Designing a minibinder against DinB

The target is damage-inducible protein DinB from Gemmatimonas.

Target sequence: MNFSRLFDHLAWADQQALMAMASLDPQGTHHAEAVRLYAHLAGAAHTWCTRIAGRPTEHPVWPSLSLDEATALAQASVAGLRAAAAHGDLDRVVEYRNSAGQAFRNTVSDILTQVVLHGSYHRGQLALLARQGGGTPAVTDYIFYVRTLS
Starting binder sequence: SEEEEELREELLEEMQEILERVEALLEEGKVSPEFAEYVKTQLALAKKLVDKGYLINAAFALDIIEHLIDMAVEEHEKSQ

Here is the predicted structure of the unmutated complex.
């Protein structure tokens, strides 16, 4: 698994989605829902980042954040996840509890894979919101990112 | 505000610096014409963020564009 390339795609794809969100009416329902979804991506990435690091989680997975706050949280969390991918033991088992107190164990590799796939899942929803709101949907397919580099 | 105006000016200057960087790389044969055009398109999108007052998002967009340039140069060198 080439996590360096996958996180390069994730960062690029999130920025394309943010640019598309800027095409929406900031007072409109579709923009508000897009902000809520992007904040969730940031909260989820933060949660996984802190779980890998063994640090307390500071936000719920569905945080109430402004777009600027969510962008900053996502960037900081992704930077931590990239560092874990580059310098950590991918086979290390991370133990954590969810908000209901249930205990889980997952490898760093599976957690990083979850972050990548979860991002792509929600970016599909962001593209739909942009279209429905009269904006310009972002195209965030991985292969398009790879082609852009050539 | 004064802080917003200063940040806007810094972002516009950074966009010009990125444009100059990619044009120099194109002239040196270190990136493709297609990639250089893509960077210009991305800079135009970042400019729209600045015009709408999304200055934090514009700043992150420029960081992503600079990283794209770094990766494109690496990809070009691997193909030599």
């Amino acid at each position: 698994m080439n996590f360096s390339r996958l996180f390069d795609h994730l960062a690029w794809a999130d920025q394309q989605a943010l640019m598309a969100m800027a095409s929406l009416d900031p007072q409109g329902t579709h923009h508000a829902e897009a902000v809520r979804l992007y904040a969730h991506l940031a909260g989820a990435a933060h949660t996984w980042c802190t779980r890998i690091a063994g640090r307390p989680t500071e936000h719920p997975v569905w945080p109430s954040l402004s777009l600027d706050e969510a962008t900053a949280l996502a960037q900081a969390s992704v930077a931590g996840l990239r560092a874990a991918a580059a310098h950590g033991d991918l086979d290390r088992v991370v133990e954590y509890r969810n908000s209901a107190g249930q205990a889980f164990r997952n490898t760093v590799s599976d957690i990083l894979t979850q972050v990548v796939l979860h991002g792509s899942y929600h970016r599909g929803q962001l593209a739909l919101l942009a279209r429905q709101g009269g904006g310009t949907p972002a195209v965030t397919d991985y292969i398009f990112y790879v082609r852009t580099l050539s | 505000s004064e802080e917003e105006e200063e940040l806007r000016e810094e972002l516009l200057e950074e966009m010009q610096e990125i444009l100059e960087r990619v044009e120099a790389l194109l002239e040196e044969g270190k990136v493709s014409p297609e990639f250089a055009e893509y960077v210009k398109t991305q800079l135009a999108l970042a400019k729209k963020l600045v015009d709408k007052g999304y200055l934090i998002n514009a700043a992150f967009a420029l960081d992503i564009i600079e990283h794209l340039i770094d990766m494109a140069v690496e990809e070009h060198e691997k193909s030599q």

Every structure and outcome below is computed, not measured, so any stated effect on binding is a prediction and may be wrong.

1. Q: The first candidate makes two changes in the binder's helix 3: I to N at position 56 and F to N at position 60. In the starting design, I56 lies against the target's D68, and F60 packs on the target's T71, A72 and Q75. What happens when two greasy side chains become polar amides?

A: The candidate is favored by the calculation, and both changes are carried forward. N56 now hydrogen-bonds to the target's D68, and N60 to its Q75. The neighboring N57 also gains hydrogen bonds, to Q15 and to the backbone of L18. A likely reason is that this patch of the target is largely polar, and amides can answer it where I and F could not.

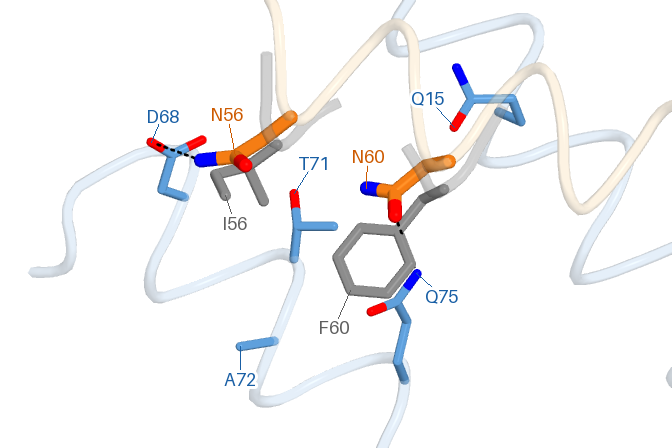
The changes I to N at position 56 and F to N at position 60, near target residues Q15, D68, T71, A72 and Q75, with old side chains gray, new ones orange and the target's residues blue. These views use one predicted model apiece and draw its polar contacts as dashes; the text goes by what most predictions agree on, which may be fewer bonds.

2. Q: Now to helix 2, where F becomes T at position 35 and Y becomes L at position 38. F35 packs on the target's T148. Y38 does two jobs, hydrogen-bonding to W12 and packing on T148. Can smaller side chains take over?

A: The modelled interface deteriorates badly, and the parent sequence stays as it is. T35 finds a hydrogen bond to the backbone of T148, but L38 keeps only the packing on T148. L has no polar group with which to replace the tyrosine's bond to W12, which may explain part of the loss, though the two changes were not tested apart.

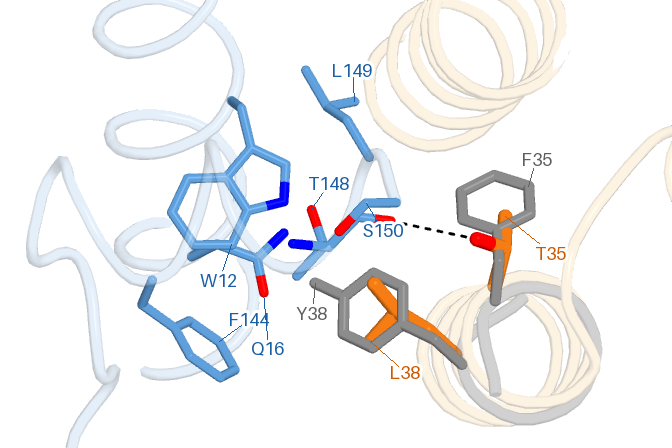
The changes F to T at position 35 and Y to L at position 38, near target residues W12, Q16, F144, T148, L149 and S150.

3. Q: This candidate pairs E to A at position 28, in helix 1, with N to V at position 57, in helix 3. E28 has no steady contact with the target. N57 hydrogen-bonds to Q15 and to the backbone of L18, and also packs on L18. Does trading an amide for a small greasy residue cost anything?

A: The calculation sees no real difference, so the parent sequence is kept. V57 gives up its side-chain hydrogen bonds but packs on L18, L67 and D68, while its backbone bonds to Q15 and D68. The new packing plausibly offsets the lost polar contacts. A28 touches nothing, as E28 did before it.

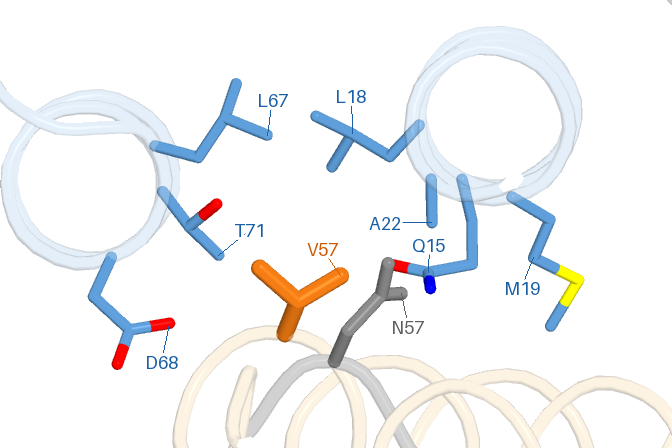
The change N to V at position 57, near target residues Q15, L18, M19, A22, L67, D68 and T71.

4. Q: F becomes K at position 35 in helix 2, and A becomes L at position 72 in helix 3. F35 packs on T148 of the target, and A72 only grazes L149. Does a long charged chain at one site, with more grease at the other, help?

A: The candidate is expected to be a weaker binder, and neither change is kept. On paper both new residues make contact: K35 hydrogen-bonds to the backbone of R147, T148 and S150, and L72 packs on L149. Yet S32 loses its bond to the backbone of S150, and N57 loses bonds to Q15 and L18. The gains may simply not cover those losses.

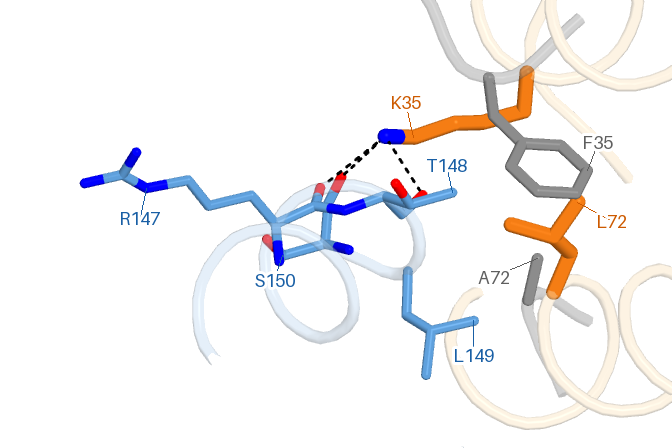
The changes F to K at position 35 and A to L at position 72, near target residues R147, T148, L149 and S150.

5. Q: Two modest swaps follow in helix 3, I to V at position 64 and L to M at position 68. I64 packs on the target's A11, W12 and Q15, while L68 packs on W12 and Y145. Can such similar side chains matter?

A: They seem to. The pair is predicted to strengthen binding, and both changes join the parent sequence. V64 still packs on W12 and Q15 but lets go of A11. M68 keeps W12 and Y145 and adds T148 and L149. The longer, flexible M probably reaches more of this greasy surface, though the gain belongs to the pair as tested.

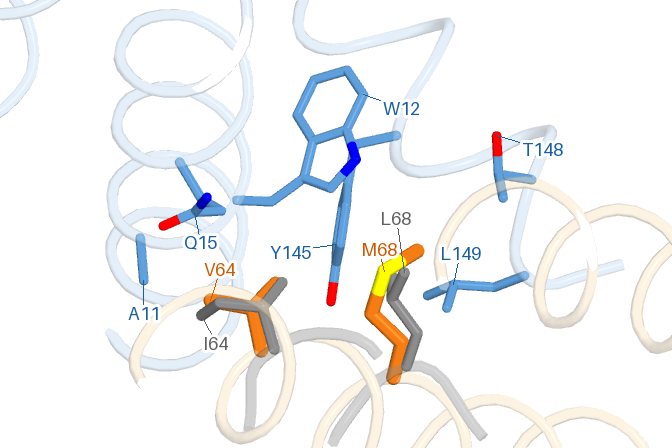
The changes I to V at position 64 and L to M at position 68, near target residues A11, W12, Q15, Y145, T148 and L149.

6. Q: Three helix 3 residues turn hydrophobic: N to M at position 60, A to I at position 72 and E to M at position 75. N60 hydrogen-bonds to the target's Q15 and Q75, A72 grazes L149, and E75 forms a salt bridge with R5. Is more grease better here?

A: Binding is predicted to weaken sharply, and the parent sequence stands. M60 packs on Q15, L18 and Q75, and I72 packs on L149, but M75 barely meets L149 and the salt bridge is gone. An uncharged M cannot pair with R5, a plausible contributor to a loss that all three changes share.

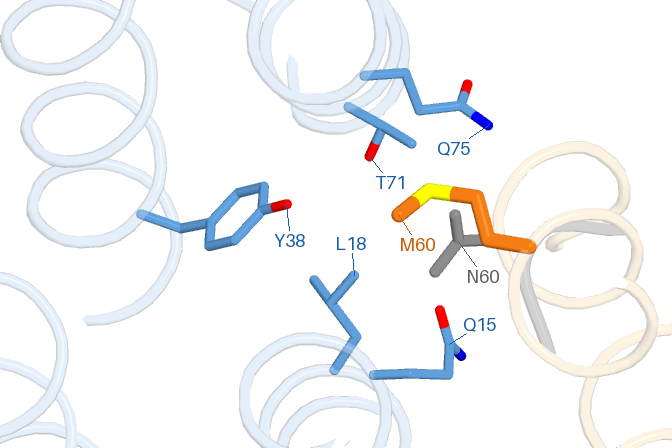
The change N to M at position 60, near target residues Q15, L18, T71 and Q75 and the binder's own Y38.

7. Q: L becomes H at position 49 in helix 2, and M returns to L at position 68 in helix 3. L49 packs on the target's M19. M68 packs on W12, Y145, T148 and L149. How much rides on these two?

A: A great deal, it appears: the calculation strongly disfavors the candidate, and it is dropped. H49 still lies against M19, but L68 now packs on Y145 alone, and N57 loses its hydrogen bonds to Q15 and L18. The shorter L may cover less of the surface than M did, although H49 could share the blame.

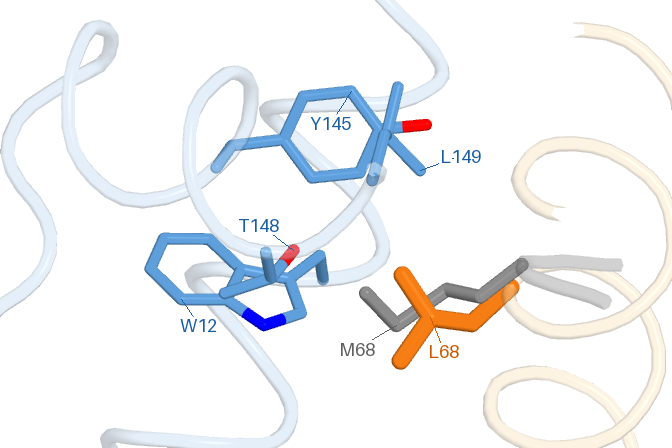
The change M to L at position 68, near target residues W12, Y145, T148 and L149.

8. Q: The same two positions change again, L to M at position 49 and M to E at position 68. The old contacts are as before, with L49 on M19 and M68 across W12, Y145, T148 and L149. What does a negative charge do at position 68?

A: This candidate, too, is expected to be a much weaker binder, and the parent sequence is unchanged. M49 packs well enough, on L18 and M19. E68 gains a hydrogen bond to W12 but loses all of its predecessor's packing. A charged side chain is a poor match for greasy surroundings, which is the likeliest reading, if not an isolated one.

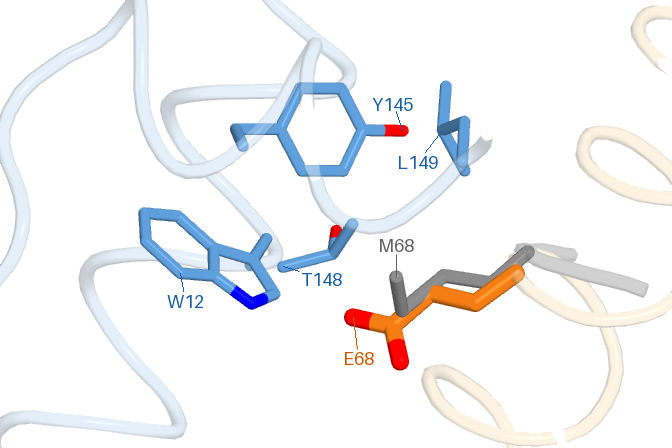
The change M to E at position 68, near target residues W12, Y145, T148 and L149.

9. Q: Three changes come together: Y to E at position 38 in helix 2, Y to F at position 54 in the loop before helix 3, and A to V at position 61 in helix 3. Y38 hydrogen-bonds to W12 and packs on T148, Y54 packs on A22, and A61 sits against Q15, with its backbone bonded there. Does the interface survive?

A: Predicted binding falls steeply, and nothing is carried forward. The model does not settle on a trustworthy placement for this candidate, so its new contacts cannot be read. Replacing an aromatic residue with a charged one at position 38 is a reasonable suspect, but the contacts cannot confirm it.

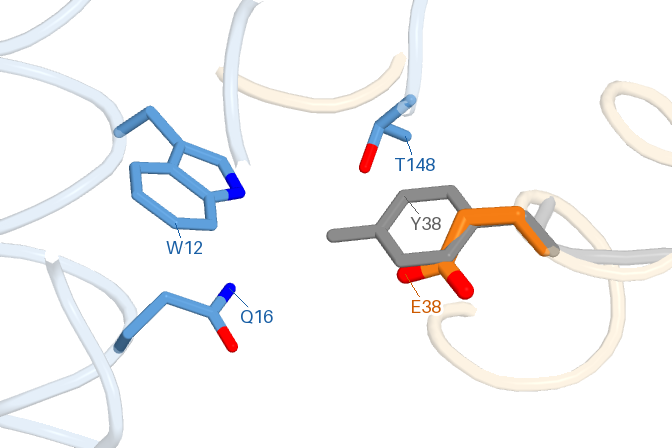
The change Y to E at position 38, laid onto the earlier design's pose, near target residues W12, Q16 and T148.

10. Q: Here Q becomes T at position 42 in helix 2, while N becomes G at position 60 and A becomes N at position 61, both in helix 3. Q42 hydrogen-bonds to the target's Q16, N60 to Q15 and Q75, and A61 packs on Q15, with a backbone bond to it as well. What is lost by trimming two and enlarging one?

A: The modelled interface deteriorates, and the parent sequence holds. T42 has no steady contact, G60 scarcely meets Q15 and Q75, and N61 only brushes Q15 and M19. Several hydrogen bonds vanish without replacement, which fits the result without singling out any one change.

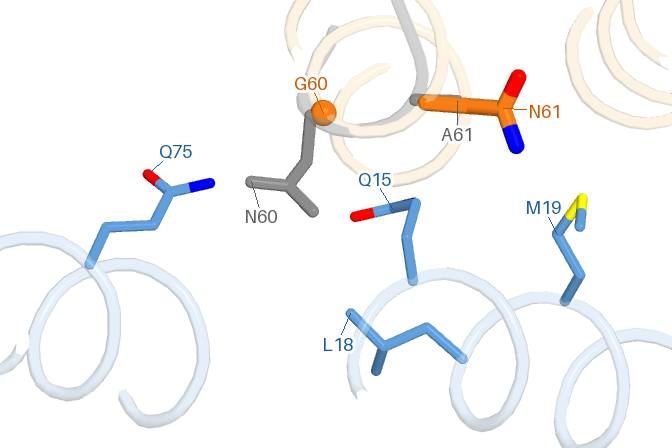
The changes N to G at position 60 and A to N at position 61, near target residues Q15, L18, M19 and Q75.

11. Q: Next come L to Q at position 45 in helix 2, with N to V at position 57 and A to G at position 61 in helix 3. L45 packs on M19. N57 hydrogen-bonds to Q15 and to the backbone of L18, and packs on L18. A61 packs on Q15 and bonds to it through its backbone. Would this combination do better?

A: It is favored by the calculation, and all three changes enter the parent sequence. Q45 still packs on M19, V57 packs on L18, L67 and T71, and G61 keeps its backbone bond to Q15. Nearby, Y54 gains a hydrogen bond to H31 and packing on L67. Removing the side chain at position 61 may let the helix sit more comfortably, but the contacts do not prove it.

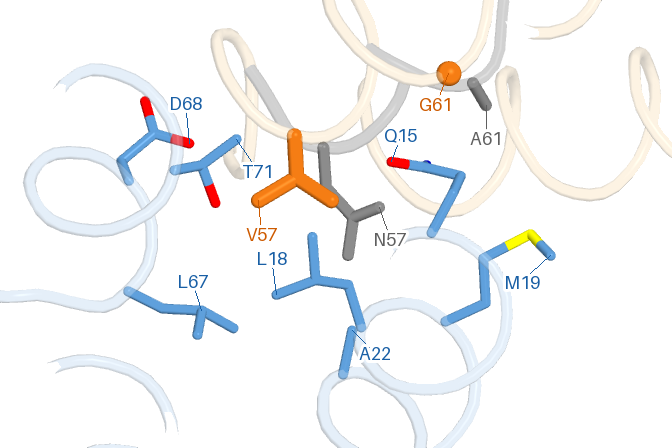
The changes N to V at position 57 and A to G at position 61, near target residues Q15, L18, M19, A22, L67, D68 and T71.

12. Q: E becomes A at position 28 in helix 1, and E becomes S at position 34 in helix 2. Neither E has a steady contact with the target. Is there anything to gain from idle positions?

A: Predicted binding hardly moves, and the parent sequence remains. S34 does pick up a hydrogen bond to the backbone of S150, while A28 touches nothing. One added bond at the rim is perhaps worth little.

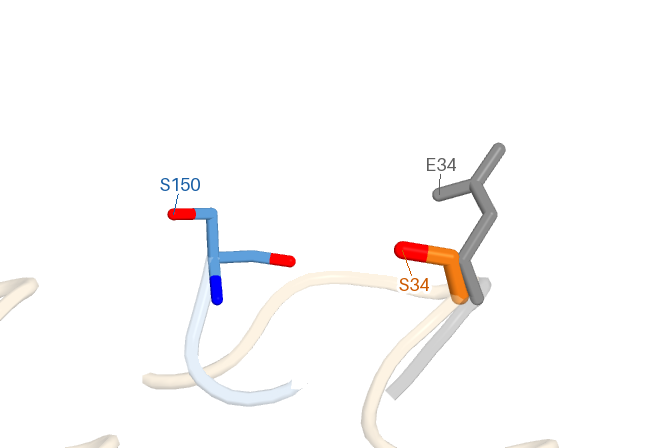
The change E to S at position 34, near target residue S150.

13. Q: The swap to S at position 34 returns, now with E to A at position 27 in helix 1 and M to V at position 71 in helix 3. E27 and E34 make no steady contact, and M71 packs on the target's L149. Does a shorter side chain at position 71 hurt?

A: The outcome is level with the parent sequence, which is retained. V71 still packs on L149, and S34 again bonds to the backbone of S150. V is smaller than M but just as greasy, which may be enough here.

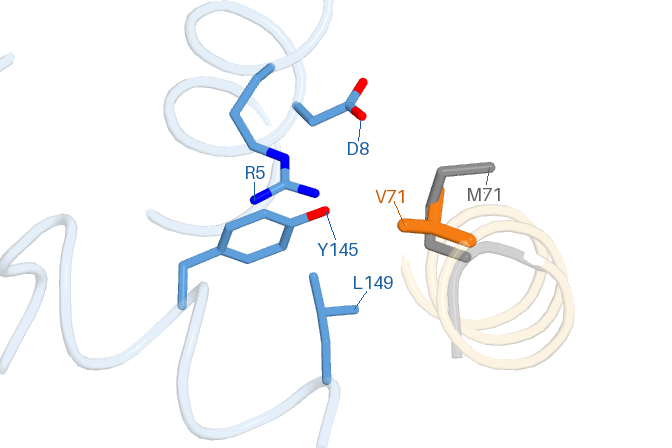
The change M to V at position 71, near target residues R5, D8, Y145 and L149.

14. Q: M to V at position 71 is tried again, beside E to A at position 3 in helix 1 and D to S at position 63 in helix 3. E3 has no steady contact, D63 hydrogen-bonds to the target's Q75, and M71 packs on L149. Is the bond to Q75 essential?

A: Apparently not in this setting, since the calculation rates the candidate about equal to the parent sequence, which is kept. S63 barely reaches Q75, V71 holds its packing on L149, and F35 now packs there too. That extra packing may balance the lost bond.

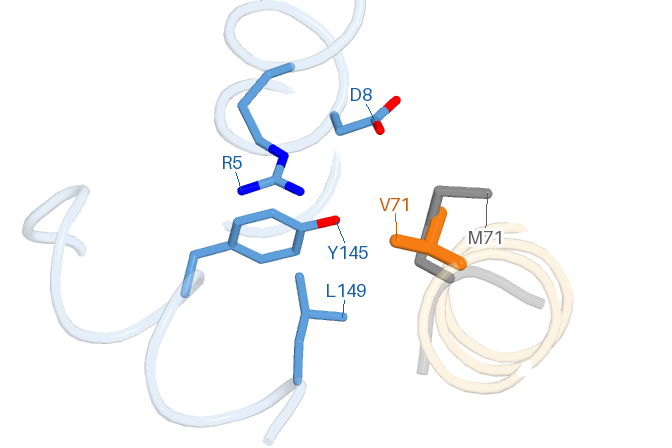
The change M to V at position 71, here alongside D to S at position 63, near target residues R5, D8, Y145 and L149.

15. Q: A smaller set follows, E to A at position 28 and M to V at position 71. E28 touches nothing steadily, and M71 packs on L149. With fewer companions, does either change show an effect?

A: No clear one: predicted binding is essentially unchanged, and the parent sequence carries on. V71 again packs on L149, joined by F35, while Q42 loses its hydrogen bond to Q16. The similar greasy character of V and M remains the simplest explanation.

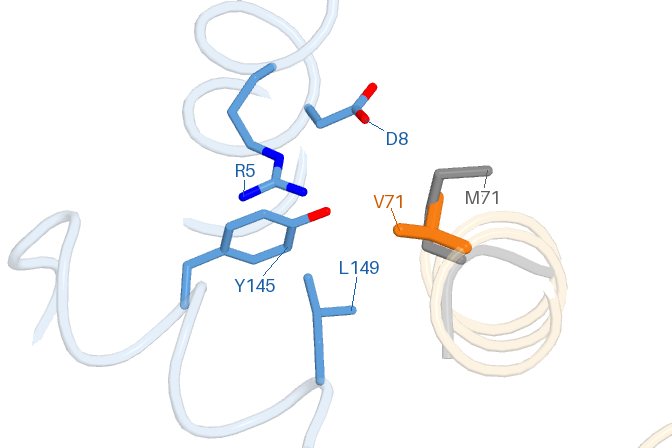
The change M to V at position 71, here alongside E to A at position 28, near target residues R5, D8, Y145 and L149.

16. Q: E becomes R at position 4 in helix 1, and G becomes N at position 53 in the loop before helix 3. Neither residue has a steady contact with the target. Can reversing a charge recruit a new partner?

A: It can in the model, yet the candidate is neither favored nor disfavored, and the parent sequence stays. R4 forms a salt bridge with the target's D68, as opposite charges allow, and N53 only grazes the same residue. Why the new bridge brings no predicted gain, the contacts do not say.

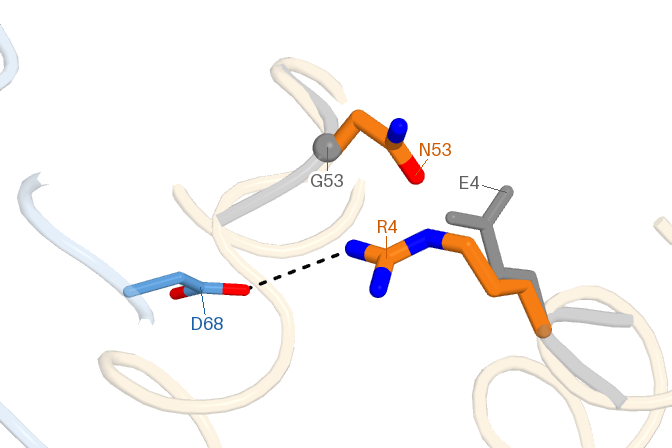
The changes E to R at position 4 and G to N at position 53, near target residue D68.

17. Q: Finally, Y becomes T at position 38 in helix 2, and M becomes Y at position 71 in helix 3. Y38 hydrogen-bonds to W12 and packs on T148, and M71 packs on L149. Can an aromatic residue at one site make up for losing it at the other?

A: The candidate is predicted to bind far more weakly, and it is rejected. Y71 does well locally, packing on L149 and hydrogen-bonding to R5. T38, however, has no steady contact, and hydrogen bonds from Q42, D63 and H67 disappear as well. T is probably too small to replace Y38, though the changes came as a pair.

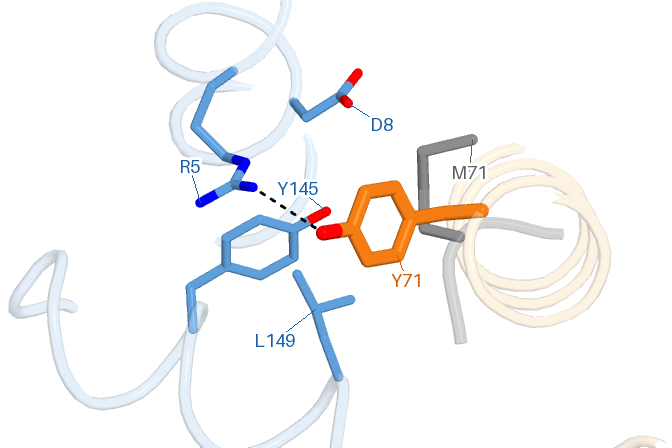
The change M to Y at position 71, near target residues R5, D8, Y145 and L149.

The overall best is therefore the eleventh candidate, which is expected to be a far stronger binder than the starting design.

Final binder sequence: SEEEEELREELLEEMQEILERVEALLEEGKVSPEFAEYVKTQLAQAKKLVDKGYLNVAANGLDVIEHMIDMAVEEHEKSQ

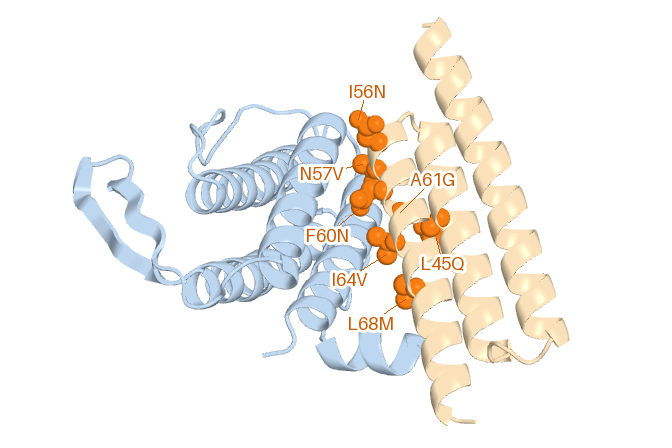
The whole final complex, with the target pale blue, the binder pale orange and the side chains that differ from the start shown as orange spheres.

What does this target want from a binder? The predictions favor an aromatic residue with a polar group at position 38, where Y meets W12 and T148; L, E and T each appear in candidates that fare much worse, always with companions. At position 68 they favor M, long and greasy, against W12, Y145, T148 and L149, and E looks unsuitable. Position 71 needs a greasy side chain for L149, and M and V serve about equally well.

The patch around Q15, D68 and Q75 asks for something more polar. N at positions 56 and 60 suits it, while M or G at position 60 appears only in losing sets. Position 57 accepts N or V, and position 61 seems best kept small, with G in the final design. E75, facing R5, and Q42, facing Q16, look worth keeping, though neither was tested alone.

The predictions advise against adding bulk at position 72 or replacing F35 with T or K, again with the doubt that belongs to combined changes. They also suggest that a new contact at the rim, such as S34 or R4, need not improve predicted binding.